Swapping residues in a nanobody against a Chryseobacterium protein

The target is a T9SS type A sorting domain-containing protein from an unclassified Chryseobacterium, possibly one domain of it.

Target sequence: MYPNPTTADKKVTVLFDVKEKASNKGSVEVYDLTGKKVYAAELTNQTGFYRQDLNLSHLTSGNYMVKITFGGTSETKKLIVK

Starting nanobody, numbered sequentially along the chain: QVQLQESGGGLVQAGESLRLSCAASGGTLSSYFNGWFRQAPGKEREFVASISPSGNTTYAMDFVKGRFTISRDNSKNTLYLQMNSLKPEDTAVYYCAASKGFFSIVIEDDYDYWGQGTQVTVSS

The two are predicted to dock like this:
Amino acid sequence: MYPNPTTADKKVTVLFDVKEKASNKGSVEVYDLTGKKVYAAELTNQTGFYRQDLNLSHLTSGNYMVKITFGGTSETKKLIVK
Amino acid sequence: QVQLQESGGGLVQAGESLRLSCAASGGTLSSYFNGWFRQAPGKEREFVASISPSGNTTYAMDFVKGRFTISRDNSKNTLYLQMNSLKPEDTAVYYCAASKGFFSIVIEDDYDYWGQGTQVTVSS
């Protein structure tokens, strides 16, 4: 049986492809299943493609929701921390 | 709904090269983040490389950095993975996948559409 090394790191890479917009701030927020915000960070980058690493080492294993807001648009995706 | 089909896998010797293809239908690859994942025997599926919807930027994990290159031909709606300097530890089933939205989390749970996989075996 092989252990999953990603659970030990609890670091998550997020890739962005934000279409042409005025440079502005964004945010990444992580919520547990009760709706409690358990992580937040500002995304102070220009429009276009870039990479952001999130350090989630303080979170216990479980299901989370990642909400990213950028340029007035937001999307939410499920995240499983192992 | 996007359908993905990998091809180009096979048996090669260490140090050789191989190019995988992933043909898409029912949707346009440039509307998604595209990724390659792999699963070795007895291991969990792991992320290998990704290309953005615009195609302007690619990202690859350190364990393949400099050896594997992801690319896409939009006119053929086909994703590629060029694998050079192959090692026995690269032996795995390789999957292509696509993820919706303006961002992608570099984990398999974020990917919405998956191919069936193609076997790559690297002998020493």

All structures and binding effects here are computed predictions, not measurements.

Candidate 1. For this binder, Phe103→Tyr is predicted to hinder binding severely. In the starting design, Phe103 of CDR3 nestles against the target's Val14, Phe16, Ile68, Glu75 and Lys77. Tyrosine adds only a hydroxyl, yet no reliable complex emerges, suggesting a snug, greasy site with no place for a polar tip. The starting design remains the incumbent, the best so far.

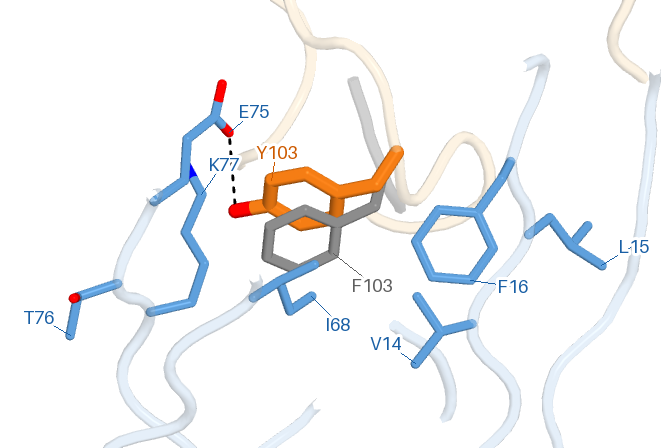
Phe103→Tyr near target Val14, Phe16, Ile68 and Lys77, with the old side chain gray, the new one orange and target residues blue. The close-ups each come from a single predicted structure, whose polar contacts are dashed; the description keeps to bonds found in a majority of the models.

Candidate 2. Note on Phe102→His/Ser104→Val/Ile105→Leu/Asp109→Glu, all in CDR3: predicted binding goes up. His102 gives up phenylalanine's broad packing and its backbone bond to target Asp17, but adds a hydrogen bond to target Glu75. Val104 keeps its backbone pairing with target Leu15 and now packs there too. Leu105 extends from target Val66 to Val12, Val14 and Leu79, while the longer Glu109 forms a salt bridge with target Lys82. No swap can be credited individually, and all four enter the new incumbent.

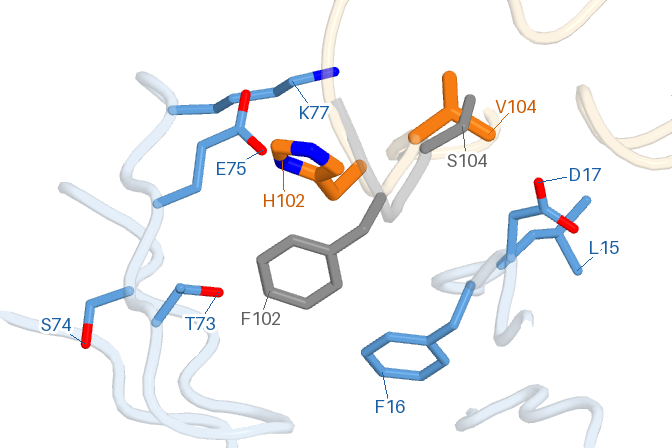
Phe102→His/Ser104→Val near target Leu15, Asp17 and Glu75.

Candidate 3. If Ser52→Arg/Tyr59→Arg/Val104→Tyr is made, the binder is expected to bind the target far worse. In CDR2, Ser52 hydrogen-bonds to target Asp17, and Tyr59 rests on target Thr13, Leu15 and Arg51. The variant has no dependable pose. Arg59 might repel target Arg51, and the bulkier residues at 52 and 104 might crowd the interface.

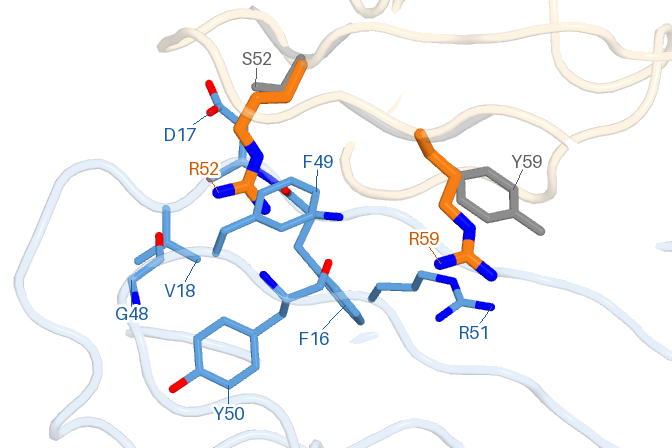
Tyr59→Arg/Ser52→Arg, overlaid on the earlier pose, near target Asp17, Phe49 and Arg51.

Candidate 4. For this binder, Ser50→Trp/Gly101→Lys/His102→Arg is predicted to hinder binding greatly. Ser50 and Gly101 only graze target Leu15 and Glu75 respectively, while His102 hydrogen-bonds to that glutamate. Positive charges might seem suited to it, but the model cannot place the variant with confidence. All three swaps add bulk, so crowding is plausible.

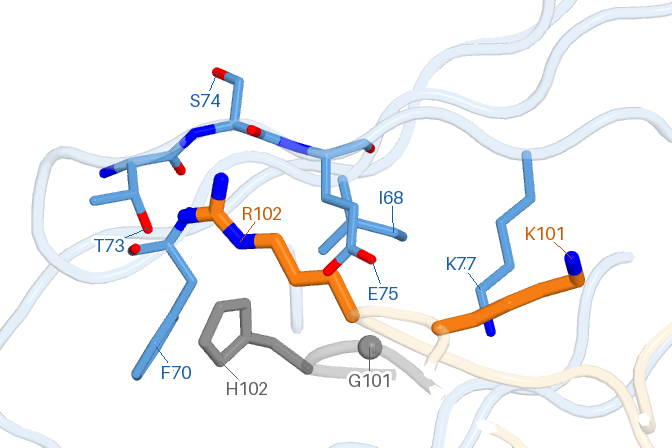
His102→Arg/Gly101→Lys, overlaid on the earlier pose, near target Phe70, Glu75 and Lys77.

Candidate 5. Note on Thr57→Asp/Phe103→Tyr/Val104→His: predicted binding goes down sharply, and no clear pose remains. Thr57 only brushes target Phe16, whereas Val104 gives nonpolar cover to target Leu15. Tyr103 was already damaging alone, so little can be learned about its companions.

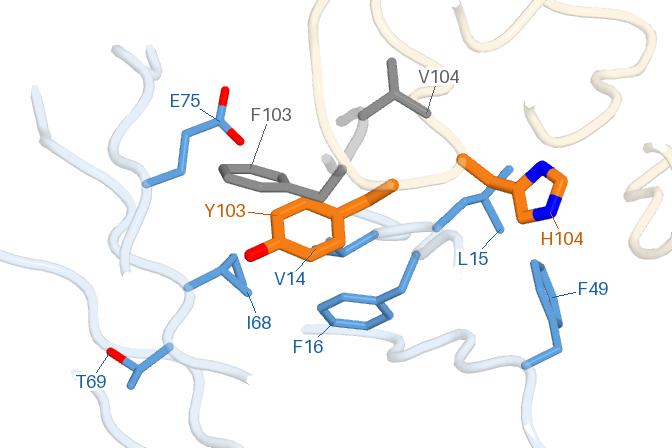
Phe103→Tyr/Val104→His, overlaid on the earlier pose, near target Val14, Leu15, Phe16 and Ile68.

Candidate 6. If Ser54→Phe/Tyr59→Arg/Leu105→Met/Asp110→Thr is made, the binder is expected to bind much worse. The swaps remove the hydroxyl of Ser54 beside target Asp17 and the charge pairing Asp110 with target Lys77, and they alter the packing residues at 59 and 105. With no trustworthy pose, the blame cannot be divided.

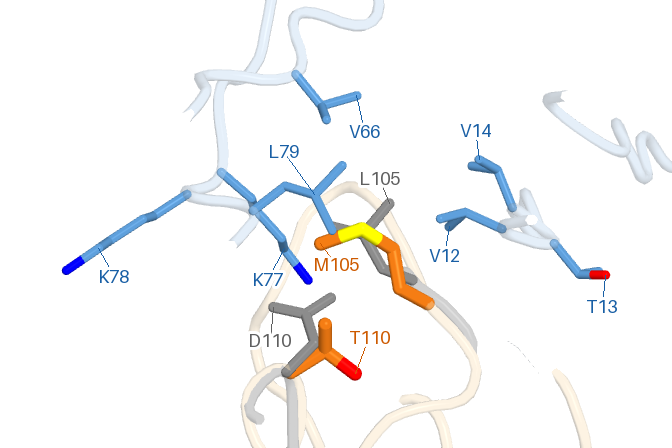
Leu105→Met/Asp110→Thr, overlaid on the earlier pose, near target Val12, Val66, Lys77 and Leu79.

Candidate 7. For this binder, Leu105→Glu is predicted to hinder binding drastically. Leucine lies among the target's Val12, Val14, Val66 and Leu79, and glutamate yields no convincing complex. The likely cause is the cost of stripping water from a charge to bury it among hydrocarbon side chains.

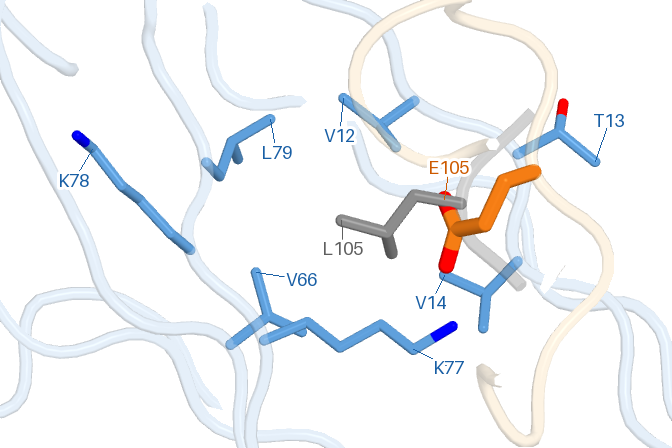
Leu105→Glu, overlaid on the earlier pose, near target Val12, Val14, Val66 and Leu79.

Candidate 8. Note on Thr57→Glu/His102→Tyr/Phe103→Asn: predicted binding falls steeply, leaving the pose uncertain. Thr57 is peripheral, but His102 bonds to target Glu75 and Phe103 covers a largely nonpolar site. Small, polar asparagine probably fills that site poorly, although this combination does not isolate it.

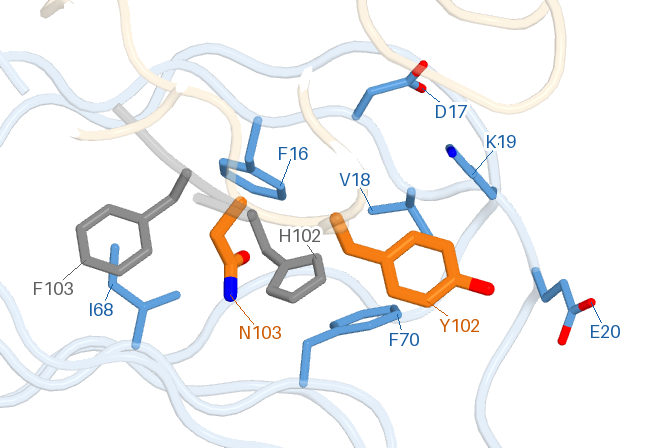
Phe103→Asn/His102→Tyr near target Phe16, Asp17, Ile68 and Phe70.

Candidate 9. If Gly101→Lys/Leu105→Ser/Val106→His/Asp110→Tyr is made, the binder is expected to bind far worse. No credible pose is found. Serine would leave leucine's hydrophobic patch mostly bare, histidine replaces a valine lying on target Thr13 and Leu15, and tyrosine cannot keep the salt bridge to target Lys77.

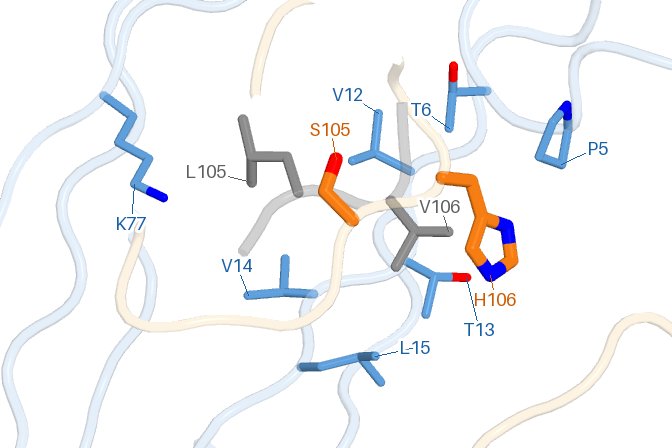
Val106→His/Leu105→Ser, overlaid on the earlier pose, near target Val12, Thr13, Val14 and Leu15.

Candidate 10. For this binder, Phe33→Leu/Ser52→Pro/Leu105→Ile is predicted to hinder binding. In CDR1, Leu33 touches target Phe49 instead of Leu15, Phe16 and Asp17. Pro52 cannot donate serine's hydrogen bond to target Asp17, and Ile105 keeps target Val66 and Leu79 but misses Val12 and Val14. The binder's Ser54 also loses its backbone bond to Asp17, and Glu109 its salt bridge. New contacts, including binder Phe47 against target Leu15, apparently do not compensate.

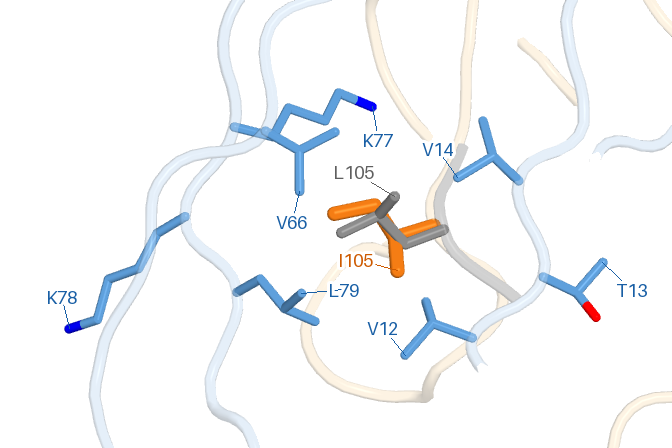
Leu105→Ile near target Val12, Val14, Val66 and Leu79.

Candidate 11. Note on Tyr59→Arg/Leu105→Phe/Val106→Thr/Asp110→Phe: predicted binding drops heavily, with no settled pose. Phenylalanine keeps position 105 hydrophobic but may be too large for the patch around target Val66. The swaps also remove Asp110's salt bridge and again put arginine near target Arg51, so the cause stays open.

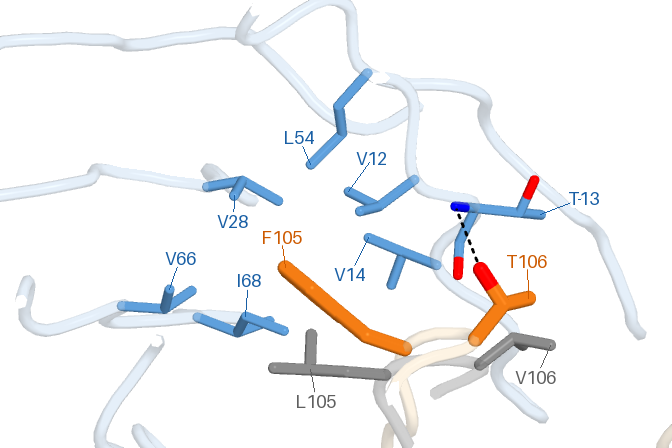
Leu105→Phe/Val106→Thr near target Val12, Thr13, Val14 and Val66.

Candidate 12. If Phe103→Ile is made, the binder is expected to bind much worse. Isoleucine is hydrophobic, yet no firm pose replaces the one in which the ring meets target Val14, Phe16 and Ile68. Taken with the tyrosine result, this suggests that the site needs both a flat ring and a nonpolar tip.

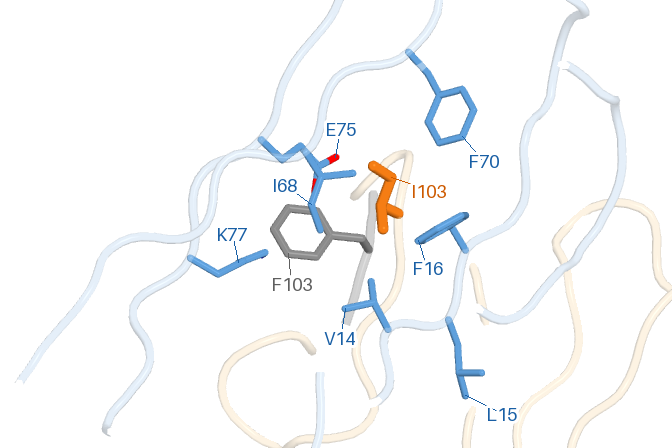
Phe103→Ile near target Val14, Phe16, Ile68 and Lys77.

Candidate 13. For this binder, Thr58→Asp is predicted to help binding. Thr58 in CDR2 has no lasting contact with the target, whereas aspartate packs against target Leu15 and Arg51 and forms a salt bridge with the arginine. The binder's Tyr59 lets go of target Thr13, Leu15 and Arg51, and its Phe103 picks up target Thr76. The charge pair seems to outweigh the lost packing, and Asp58 joins the incumbent.

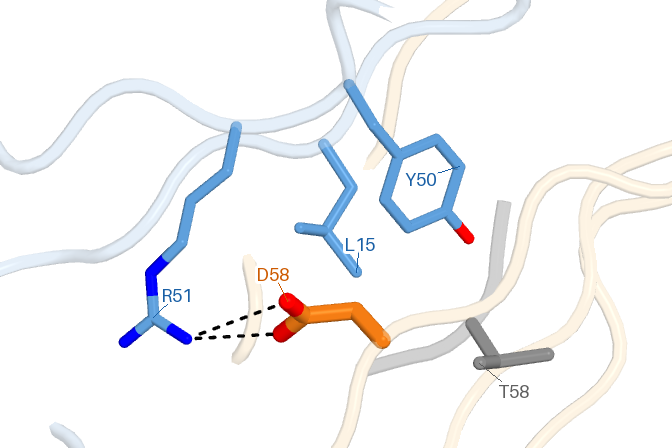
Thr58→Asp near target Leu15, Tyr50 and Arg51.

Candidate 14. Note on Val106→Glu: predicted binding goes down. Glutamate keeps valine's backbone pairing with target Thr13 and its packing on Thr13 and Leu15, but loses target Tyr2. The pose shifts, bringing binder Glu44 against target Lys82 and binder Glu109 against target Ile80. Meanwhile Ser99 and Lys100 of CDR3 lose their hydrogen bonds to target Lys77, and His102 its backbone bond to target Glu75, which may explain the decline.

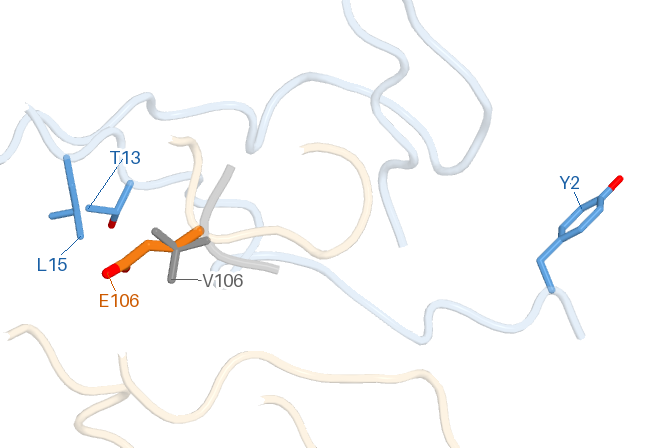
Val106→Glu near target Tyr2, Thr13 and Leu15.

Candidate 15. If Ser52→Arg/Asn56→Gly/Phe103→Met/Val104→Thr is made, the binder is expected to bind far worse, and its placement becomes unreliable. Asn56 hardly meets target Asp17, but Ser52 hydrogen-bonds to it, and Val104 packs on target Leu15. Losing the ring at 103 is a likely contributor, given the earlier single swaps.

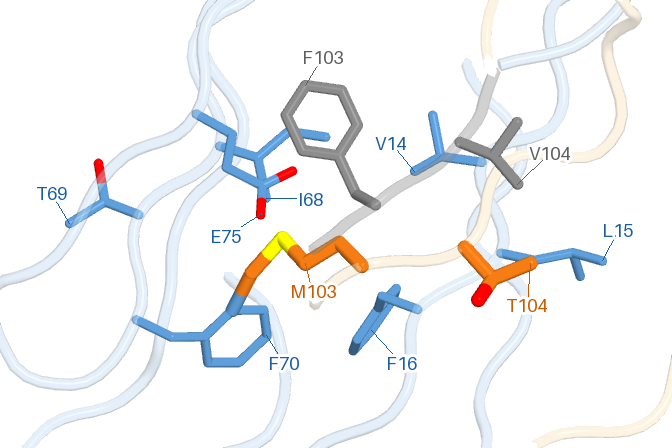
Phe103→Met/Val104→Thr near target Val14, Leu15, Phe16 and Ile68.

Candidate 16. For this binder, Val106→Glu/Ile107→Val/Asp110→Ser is predicted to help binding. Glu106 again holds target Thr13 and Leu15 without Tyr2, and Val107, like isoleucine, only skims target Leu79. Ser110 gives up the salt bridge to target Lys77. As the pose shifts, framework Glu44 takes over from Glu109 in pairing with target Lys82, Glu109 packs on target Lys78, and Phe103 loses its backbone bond to Lys77. Ser99 and Lys100 keep their hydrogen bonds this time. Since Glu106 alone was unfavorable, the gain depends on one or both companion swaps, though the contacts do not fully explain it. All three are kept.

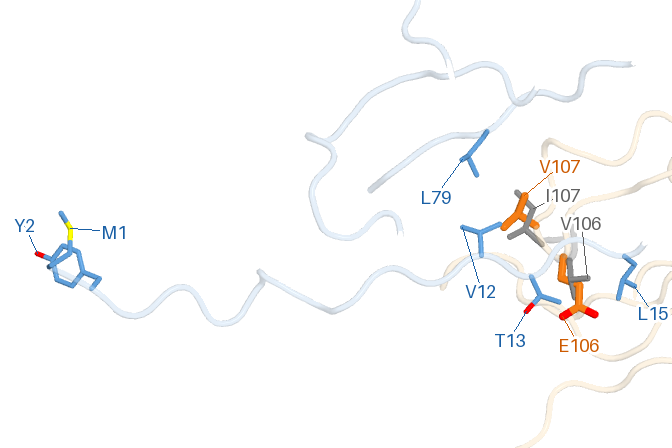
Val106→Glu/Ile107→Val near target Tyr2, Thr13, Leu15 and Leu79.

Candidate 16 is the best overall, with a confidently modelled interface and far better predicted binding than the start. It carries Thr58→Asp/Phe102→His/Ser104→Val/Ile105→Leu/Val106→Glu/Ile107→Val/Asp109→Glu/Asp110→Ser.

Final sequence: QVQLQESGGGLVQAGESLRLSCAASGGTLSSYFNGWFRQAPGKEREFVASISPSGNTDYAMDFVKGRFTISRDNSKNTLYLQMNSLKPEDTAVYYCAASKGHFVLEVEESYDYWGQGTQVTVSS

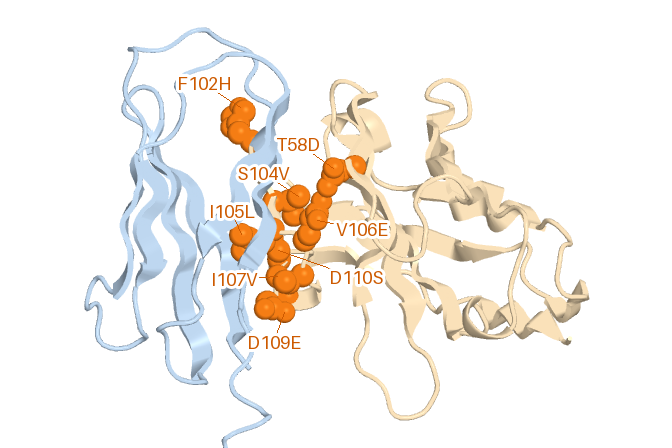
The final complex, with the target pale blue, the binder pale orange and side chains that differ from the start as orange spheres.

Against this target, the predictions favor a CDR3 whose backbone at 102, 104 and 106 pairs with target Asp17, Leu15 and Thr13, with hydrophobic side chains in between. Position 103 wants phenylalanine against target Val14, Phe16 and Ile68. Position 105 wants an aliphatic residue, with leucine covering more of the patch around target Val66 than isoleucine.

Around this core, the favored design keeps Phe33 and Val104 on target Leu15, small hydroxyl-bearing residues at 52 and 54 for target Asp17, His102 for target Glu75, and hydrogen bonds from 99 and 100 to target Lys77. Acidic residues suit the basic rim: Asp58 for target Arg51, supported by a single swap, and Glu44 for target Lys82. The salt bridge from position 110 is dispensable in the final setting.

The predictions argue against tyrosine or isoleucine at 103, a buried negative charge at 105, and Glu106 without its accompanying swaps. Arginine at 52 or 59 and lysine at 101 are also suspect, though they appear only in combinations.